Interviewer: What is the target?

Designer: A lipocalin-like domain-containing protein from an unclassified Flavobacterium, possibly just one domain of it.

Interviewer: And the site?

Designer: A stretch of strands and loops, edged by helical residues, where hydrophobic side chains mix with serines and charges. Structures and binding effects here are all computed predictions, not measurements.

Interviewer: The target reads: MKRIISILILSSFLSFIACKNSTENEIRNKYIAEWKSTKKPIPYTATLKINNDNTYDFFSGACMSRSNSKGKWRIENDTIILNSFKPKNCCFLIVFGGNCEKYGKIGENHMFKKSFKDCDLKTEDLYDVFENTKFYIKNEKLVFKKSKVNDCQDLEEWNNDFVLGKTSMK

The starting binder, a 79-residue helical minibinder, reads: SREKLKRLLEAMEEQLEKAKDYIEANAPDDERLRSYYNNIEEIYEEIEAAYEAGEDEPIPKQLVDQLIFSLAFILEIHQ

In silico complex, binder last:
Amino acid sequence: MKRIISILILSSFLSFIACKNSTENEIRNKYIAEWKSTKKPIPYTATLKINNDNTYDFFSGACMSRSNSKGKWRIENDTIILNSFKPKNCCFLIVFGGNCEKYGKIGENHMFKKSFKDCDLKTEDLYDVFENTKFYIKNEKLVFKKSKVNDCQDLEEWNNDFVLGKTSMK
Amino acid sequence: SREKLKRLLEAMEEQLEKAKDYIEANAPDDERLRSYYNNIEEIYEEIEAAYEAGEDEPIPKQLVDQLIFSLAFILEIHQ
């Protein structure tokens, strides 16, 4: 009797884990794709590649002004959460969506943080910092989920809207 | 949101002027750096034109931030 109850409890626990993993895989599969900017009137391109190995590759730019990033992703409550790796080389850091508490206001000299203290810049390419940065899918688009840290206190609502389309859909 | 975008454009114009003056004073013969600056200035002019036309949605803040940081690179590499 005690061994049968223990087997039933263990079996029930394993079934719950299997069901949860299947649901997470379905959500993951919605995000695993290459996502690109779709707006045309300004020569700006952004590409976010969500890989099956829990990594991402990000690129954005307008001709010679470029940024890139690599890091990890995970799913939490139907949203994808990105966290960038630390870059290997000296570069300027640009936080995705902005964060005035950590990085100051744009245009202030002390806001321009480098990947290593007092390092010498070797590239004009910027590094995009993602720090628990969230996206969700709405109407088959990948949409940036804004938070309070993205709102610089002295300005009401910035146009932080950032929307990407799936490239495989065409 | 137009008032915010106007302030960003004014900040960017100020950084453009600083970078231009710096290049002229310290690296006037650096053709790669001047081409880099000219590219940023051209993109700024497209953003400004979109703003003047009343287009307030298609200009992502991320692009404006990226361009301001690119101008800061010009000021840093020659320090």
């Amino acid at each position: 009797m005690k061994r049968i109850i223990s087997i039933l409890i263990l079996s029930s626990f394993l079934s719950f884990i299997a069901c949860k993993n299947s649901t997470e895989n379905e959500i993951r599969n919605k995000y695993i794709a290459e996502w690109k900017s779709t707006k045309k009137p300004i020569p700006y391109t952004a590409t976010l590649k969500i890989n099956n190995d829990n990594t991402y590759d990000f690129f954005s730019g307008a001709c010679m002004s470029r940024s890139n990033s690599k890091g990890k992703w995970r799913i939490e409550n139907d949203t994808i959460i990105l966290n960038s790796f630390k870059p290997k080389n000296c570069c300027f850091l640009i936080v995705f969506g902005g964060n005035c508490e950590k990085y100051g206001k744009i245009g202030e000299n002390h806001m321009f943080k480098k990947s290593f203290k007092d390092c010498d810049l070797k590239t004009e390419d910027l590094y995009d910092v993602f720090e628990n940065t969230k996206f969700y899918i709405k109407n088959e688009k990948l949409v940036f989920k804004k938070s309070k840290v993205n709102d610089c206190q002295d300005l009401e609502e910035w146009n932080n809207d950032f929307v990407l389309g799936k490239t495989s859909m065409k | 949101s137009r008032e915010k975008l106007k302030r960003l454009l004014e900040a960017m114009e100020e950084q453009l002027e600083k970078a231009k003056d710096y290049i002229e004073a310290n690296a006037p013969d650096d053709e790669r750096l001047r081409s880099y600056y000219n590219n940023i200035e051209e993109i700024y002019e497209e953003i400004e034109a979109a703003y003047e036309a009343g287009e307030d949605e298609p200009i992502p803040k991320q692009l404006v931030d990226q361009l301001i940081f690119s101008l800061a690179f010009i000021l840093e590499i020659h320090q």

Designer: Its second and third helices make most of the contacts. Mutations are always the binder's, and names like Ser65 mean target residues unless I say otherwise. Each round modifies the incumbent, the best design so far.

Interviewer: Round one changes glutamine 66 to glycine and isoleucine 77 to methionine. The glutamine hydrogen-bonds to Ser60, Ser65 and Ser67; the isoleucine grazes Leu121. Would this outcompete the incumbent?

Designer: No, it would plausibly lose, and no reliable pose emerges. Glycine may leave a gap and loosen the third helix, though the methionine could contribute.

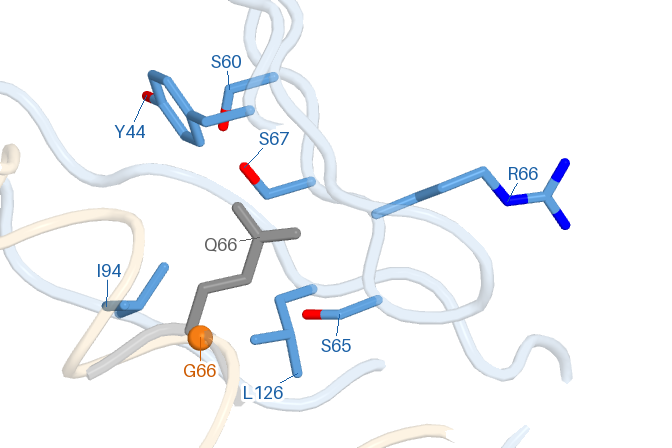
Glutamine 66 to glycine near Ser60, Ser65 and Ser67, with the old side chain gray, the new orange and target residues blue. The close-ups each come from a single predicted structure, whose polar contacts are dashed; the description keeps to bonds found in a majority of the models.

Interviewer: Next come leucine 63 to lysine and glutamate 76 to lysine. The leucine rests on Tyr44; the glutamate meets Phe92 and Leu121 and salt-bridges Lys114. Is the interface damaged?

Designer: Yes, predicted binding suffers badly, and the placement becomes uncertain. Burying charge against Tyr44 or facing Lys114 with another positive charge could each explain it.

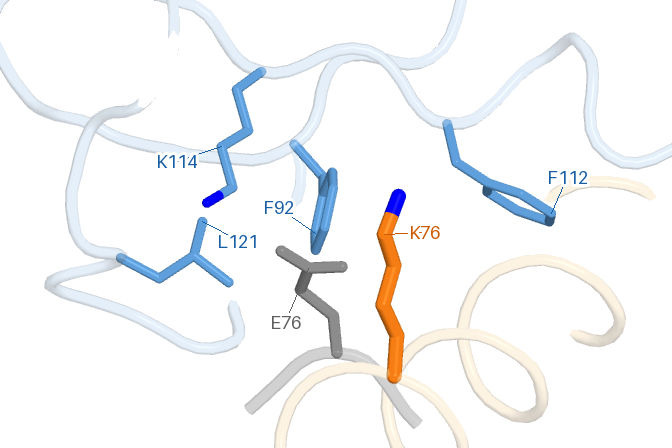
Glutamate 76 to lysine near Phe92, Lys114 and Leu121.

Interviewer: Do glutamine 62 to tyrosine and alanine 72 to glutamate leave binding intact? The glutamine touches Phe96, Phe162 and the Gly97 backbone; the alanine touches Phe112.

Designer: No, modelled binding is severely impaired, without a trustworthy pose. Both enlarge side chains beside aromatic rings, so crowding or buried charge may be responsible.

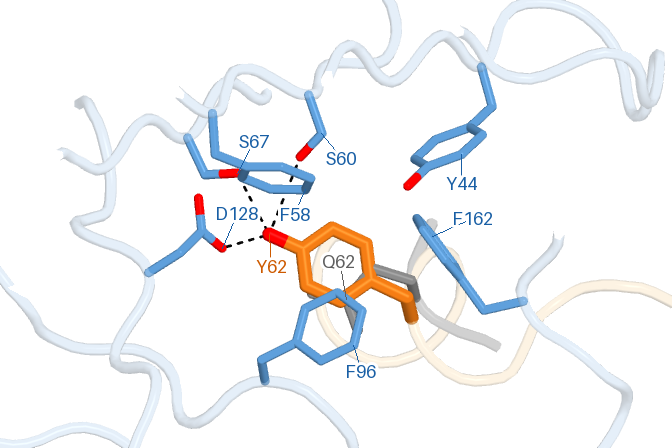
Glutamine 62 to tyrosine near Phe96 and Phe162.

Interviewer: Leucine 67 only brushes Ser65. Is leucine 67 to alanine stronger, weaker or unchanged?

Designer: Much weaker, by prediction, with no dependable pose. So light a contact hardly explains that; perhaps the leucine supports the binder's own core.

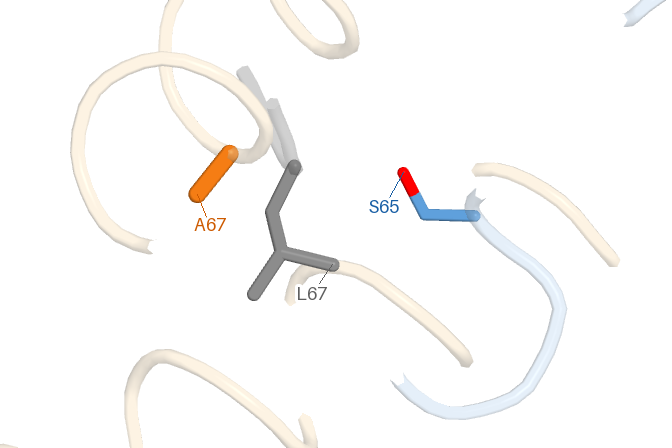
Leucine 67 to alanine near Ser65.

Interviewer: Take aspartate 65 to asparagine with phenylalanine 69 to alanine. The aspartate lies against Ile106, and the ring against Leu93, Ile94, Met111, Phe112 and Leu126. Is affinity gained or lost?

Designer: Predicted affinity rises, and this becomes the incumbent. The asparagine touches Ile94 and Ile106, the alanine keeps Ile94 and Phe112, and the binder's Ala72 reaches Phe92. Less bulk or less charge may seat the helix better against this greasy patch; the pair can't be separated.

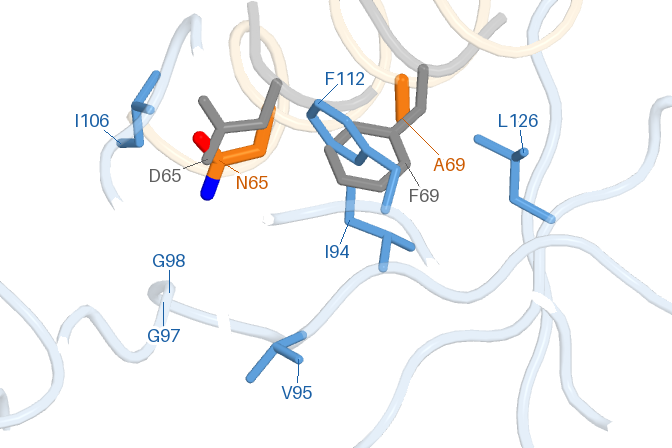
Phenylalanine 69 to alanine and aspartate 65 to asparagine near Ile94, Ile106 and Phe112.

Interviewer: Glutamine 66 still bonds to those serines and leans on Arg66. Would glutamine 66 to leucine beat the incumbent?

Designer: Yes, plausibly it would, and it carries forward. Leucine lies against Gly61, Ser65 and Arg66. Burying a polar group means stripping away water, so a nonpolar, helix-friendly filler may be worth more than those hydrogen bonds.

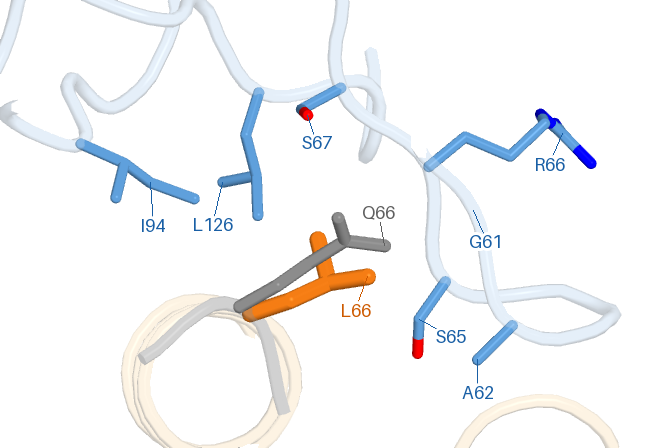
Glutamine 66 to leucine near Gly61, Ser65 and Arg66.

Interviewer: Lysine 18, in the first helix, has no stable target contact. Does lysine 18 to glutamate harm the interface?

Designer: Yes, binding likely suffers greatly. The glutamate finds no partner either, so contacts don't explain it. Negative charge may be unwelcome in this already acidic binder.

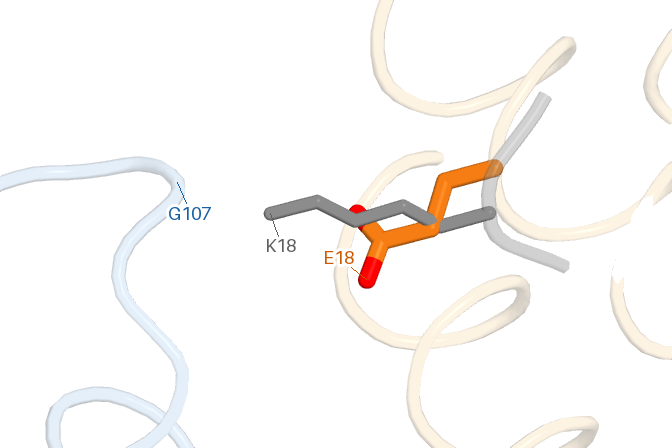
Lysine 18 to glutamate near Gly107.

Interviewer: Now leucine 5 to aspartate and asparagine 39 to serine. The leucine has no lasting contact; the asparagine rests on Met64 and hydrogen-bonds to its backbone. Does binding survive?

Designer: Yes, and it's predicted to improve, so both stay. Serine loses that bond but touches Cys63 and Met64, while the binder's Phe73 adds Leu126. A smaller residue may suit this loop, though the aspartate, still contactless, could share the credit.

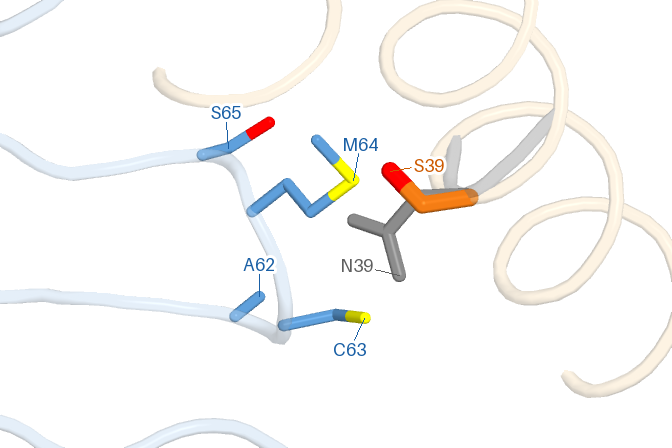
Asparagine 39 to serine near Cys63 and Met64.

Interviewer: Classify glutamate 46 to arginine with phenylalanine 73 to leucine. The glutamate skims Ile42 and Pro43; the ring meets Phe92, Leu121, Thr123, Glu124 and Leu126.

Designer: No change is predicted, so the incumbent stands. Arginine skims Pro43, and leucine retains Phe92, Glu124 and Leu126, suggesting an aliphatic side chain can serve there.

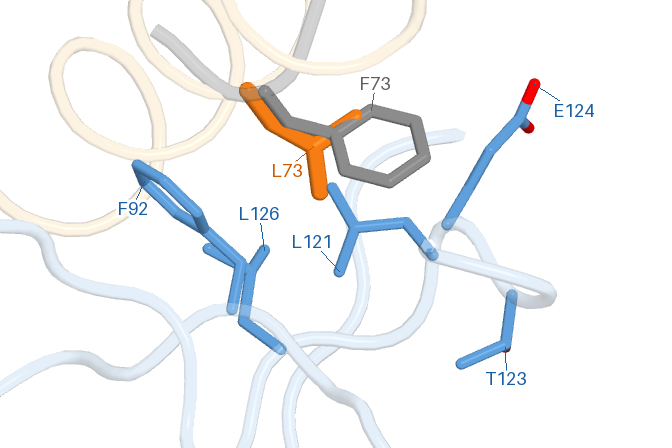
Phenylalanine 73 to leucine near Phe92, Glu124 and Leu126.

Interviewer: What happens to affinity with proline 60 to tyrosine and leucine 66 to glutamine? The proline has no regular contact; the leucine touches Gly61 and Ser65.

Designer: Computed affinity drops sharply, and the pose becomes doubtful. This undoes an earlier gain, but glutamine was compatible with docking before, so I also suspect losing the proline that leads into the third helix.

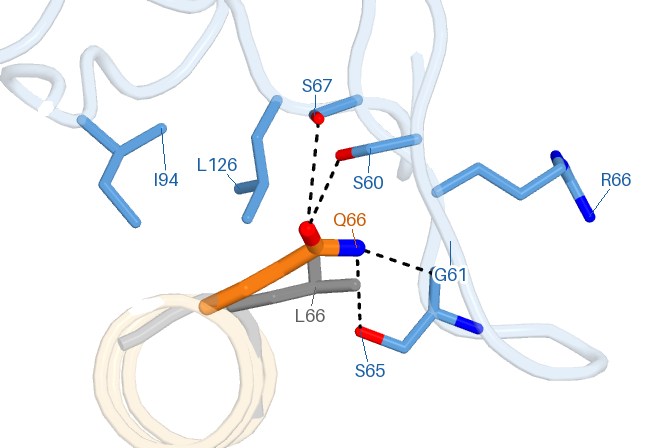
Leucine 66 to glutamine near Gly61 and Ser65.

Interviewer: Would lysine 18 to glutamine with valine 64 to leucine outcompete the incumbent? The lysine now grazes Asn109; the valine holds no target contact.

Designer: Plausibly not; they look evenly matched, and neither mutation stays. Glutamine touches Ile106 and bonds to its backbone, while leucine finds nothing. That suggests glutamate's trouble at 18 was its negative charge rather than the missing lysine.

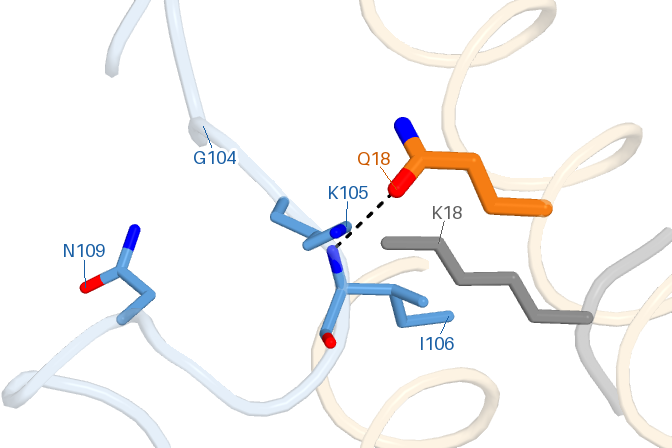
Lysine 18 to glutamine near Ile106 and Asn109.

Interviewer: Leucine 33, in the second helix, makes no consistent target contact. Does leucine 33 to alanine damage the interface?

Designer: Yes, binding likely suffers. Alanine touches nothing on the target either, but the binder's Ser39 loses Cys63 and its Phe73 loses Leu126. Weaker internal packing may shift the helices.

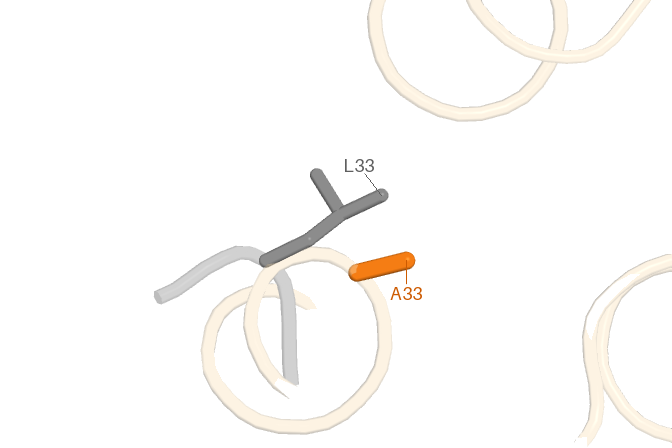
Leucine 33 to alanine, with no target residue close enough to draw.

Interviewer: Leucine 8 initially touched Trp158 but no longer does so steadily. Does leucine 8 to glutamine preserve binding?

Designer: No, predicted binding is impaired. Glutamine gains no contact, and the binder's Phe73 again loses Leu126. A polar residue may unsettle how the first helix packs.

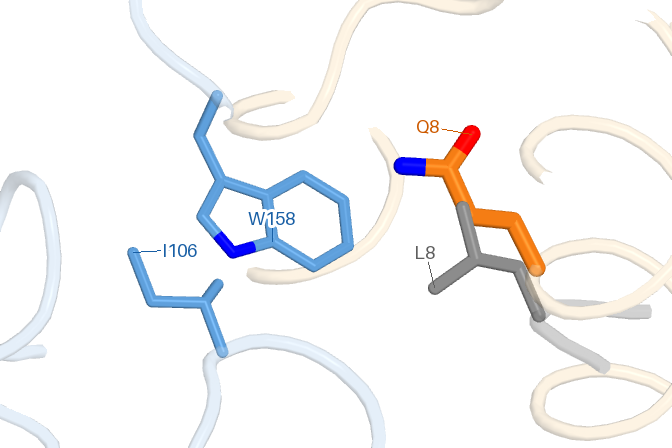
Leucine 8 to glutamine near Ile106 and Trp158.

Interviewer: Glutamine 62 sits against Phe96 and Phe162. Is glutamine 62 to asparagine stronger, weaker or unchanged?

Designer: Unchanged in the predictions, so glutamine remains. The shorter amide keeps only Phe162, which suggests this position's contact with Phe96 is dispensable.

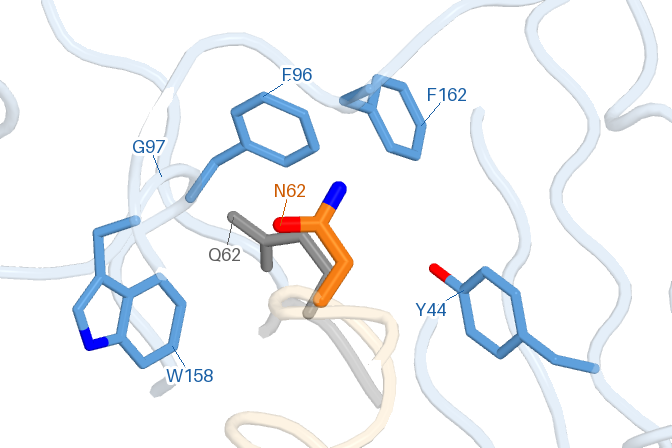
Glutamine 62 to asparagine near Phe96 and Phe162.

Interviewer: Do asparagine 65 to serine and leucine 66 to valine gain or lose affinity? The asparagine now only brushes Ile94, Ile106 and Phe112; the leucine meets Gly61 and Ser65.

Designer: They're expected to lose a great deal. Serine grazes Ile94, Phe112 and Trp158; valine touches Ser65 and Arg66 but misses Gly61. Short, branched valine may fit both site and helix poorly, though serine could share the blame.

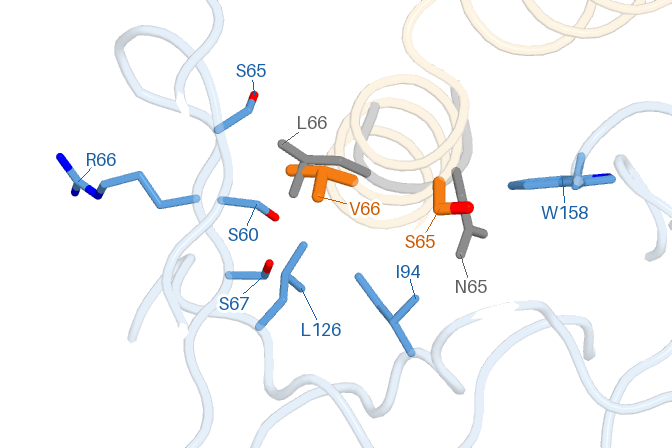
Leucine 66 to valine and asparagine 65 to serine near Ser65, Arg66 and Ile94.

Interviewer: Would serine 1 to aspartate with serine 35 to proline beat the incumbent? The former serine has no settled contact; the latter rests on Met64.

Designer: No, it would plausibly lose. Aspartate finds no partner, and proline hardly reaches Met64. Proline may distort the second helix, although its effect isn't isolated.

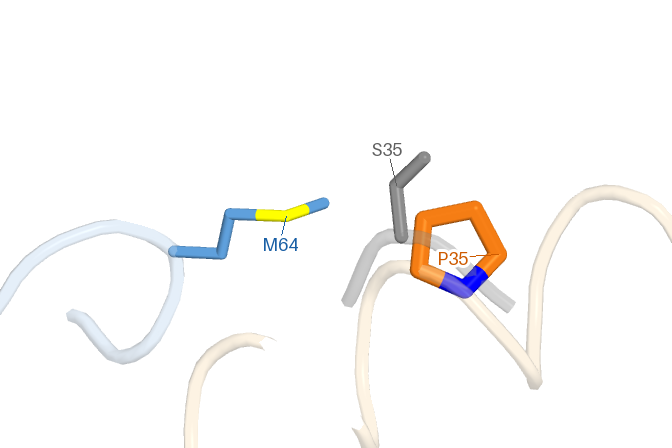
Serine 35 to proline near Met64.

Interviewer: Valine 64 still lacks a steady target contact. Does valine 64 to arginine hurt the interface?

Designer: Yes, binding likely suffers. Arginine salt-bridges Glu156 and lies against Trp158, yet the binder's Phe73 loses Leu126. Since leucine was tolerated in a pair, this position may prefer hydrophobic side chains.

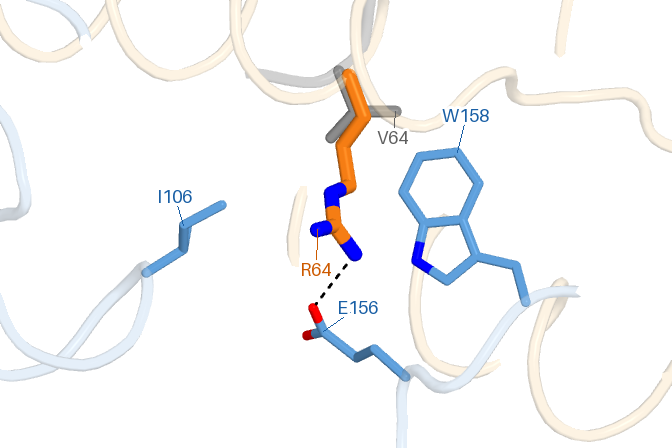
Valine 64 to arginine near Glu156 and Trp158.

Interviewer: Which design is best overall?

Designer: The round-eight incumbent, combining leucine 5 to aspartate, asparagine 39 to serine, aspartate 65 to asparagine, glutamine 66 to leucine and phenylalanine 69 to alanine. It has a confidently modelled interface and is predicted to bind far better than the start.

Its sequence is: SREKDKRLLEAMEEQLEKAKDYIEANAPDDERLRSYYNSIEEIYEEIEAAYEAGEDEPIPKQLVNLLIASLAFILEIHQ

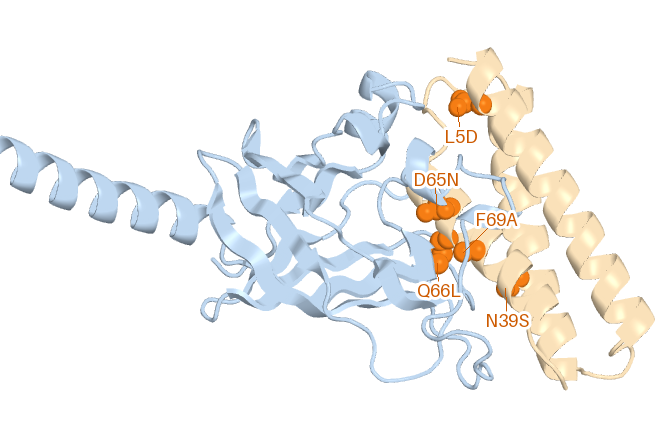
The final complex, with the target pale blue, the binder pale orange and side chains differing from the start as orange spheres.

Interviewer: So what does this target want?

Designer: The predictions favor a closely fitted third helix, with leucine at binder position 66 against Gly61 and Ser65. The best design also has leucine 63 on Tyr44, a modest amide at 62 by Phe162, neutral asparagine at 65, alanines at 69 and 72 against Phe112, a sizeable hydrophobe at 73, and glutamate 76 beside Phe92. On the second helix, serines 35 and 39 flank tyrosine 36 against Met64.

They also favor keeping leucines 8, 33 and 67, despite little direct contact, and avoiding glutamate at 18 and arginine at 64. Paired mutations argue more tentatively against glycine or valine at 66, lysine at 63 or 76, tyrosine at 60 or 62, glutamate at 72 and proline at 35. Here, modelled fit and a well-supported fold appear to matter more than extra polar bonds.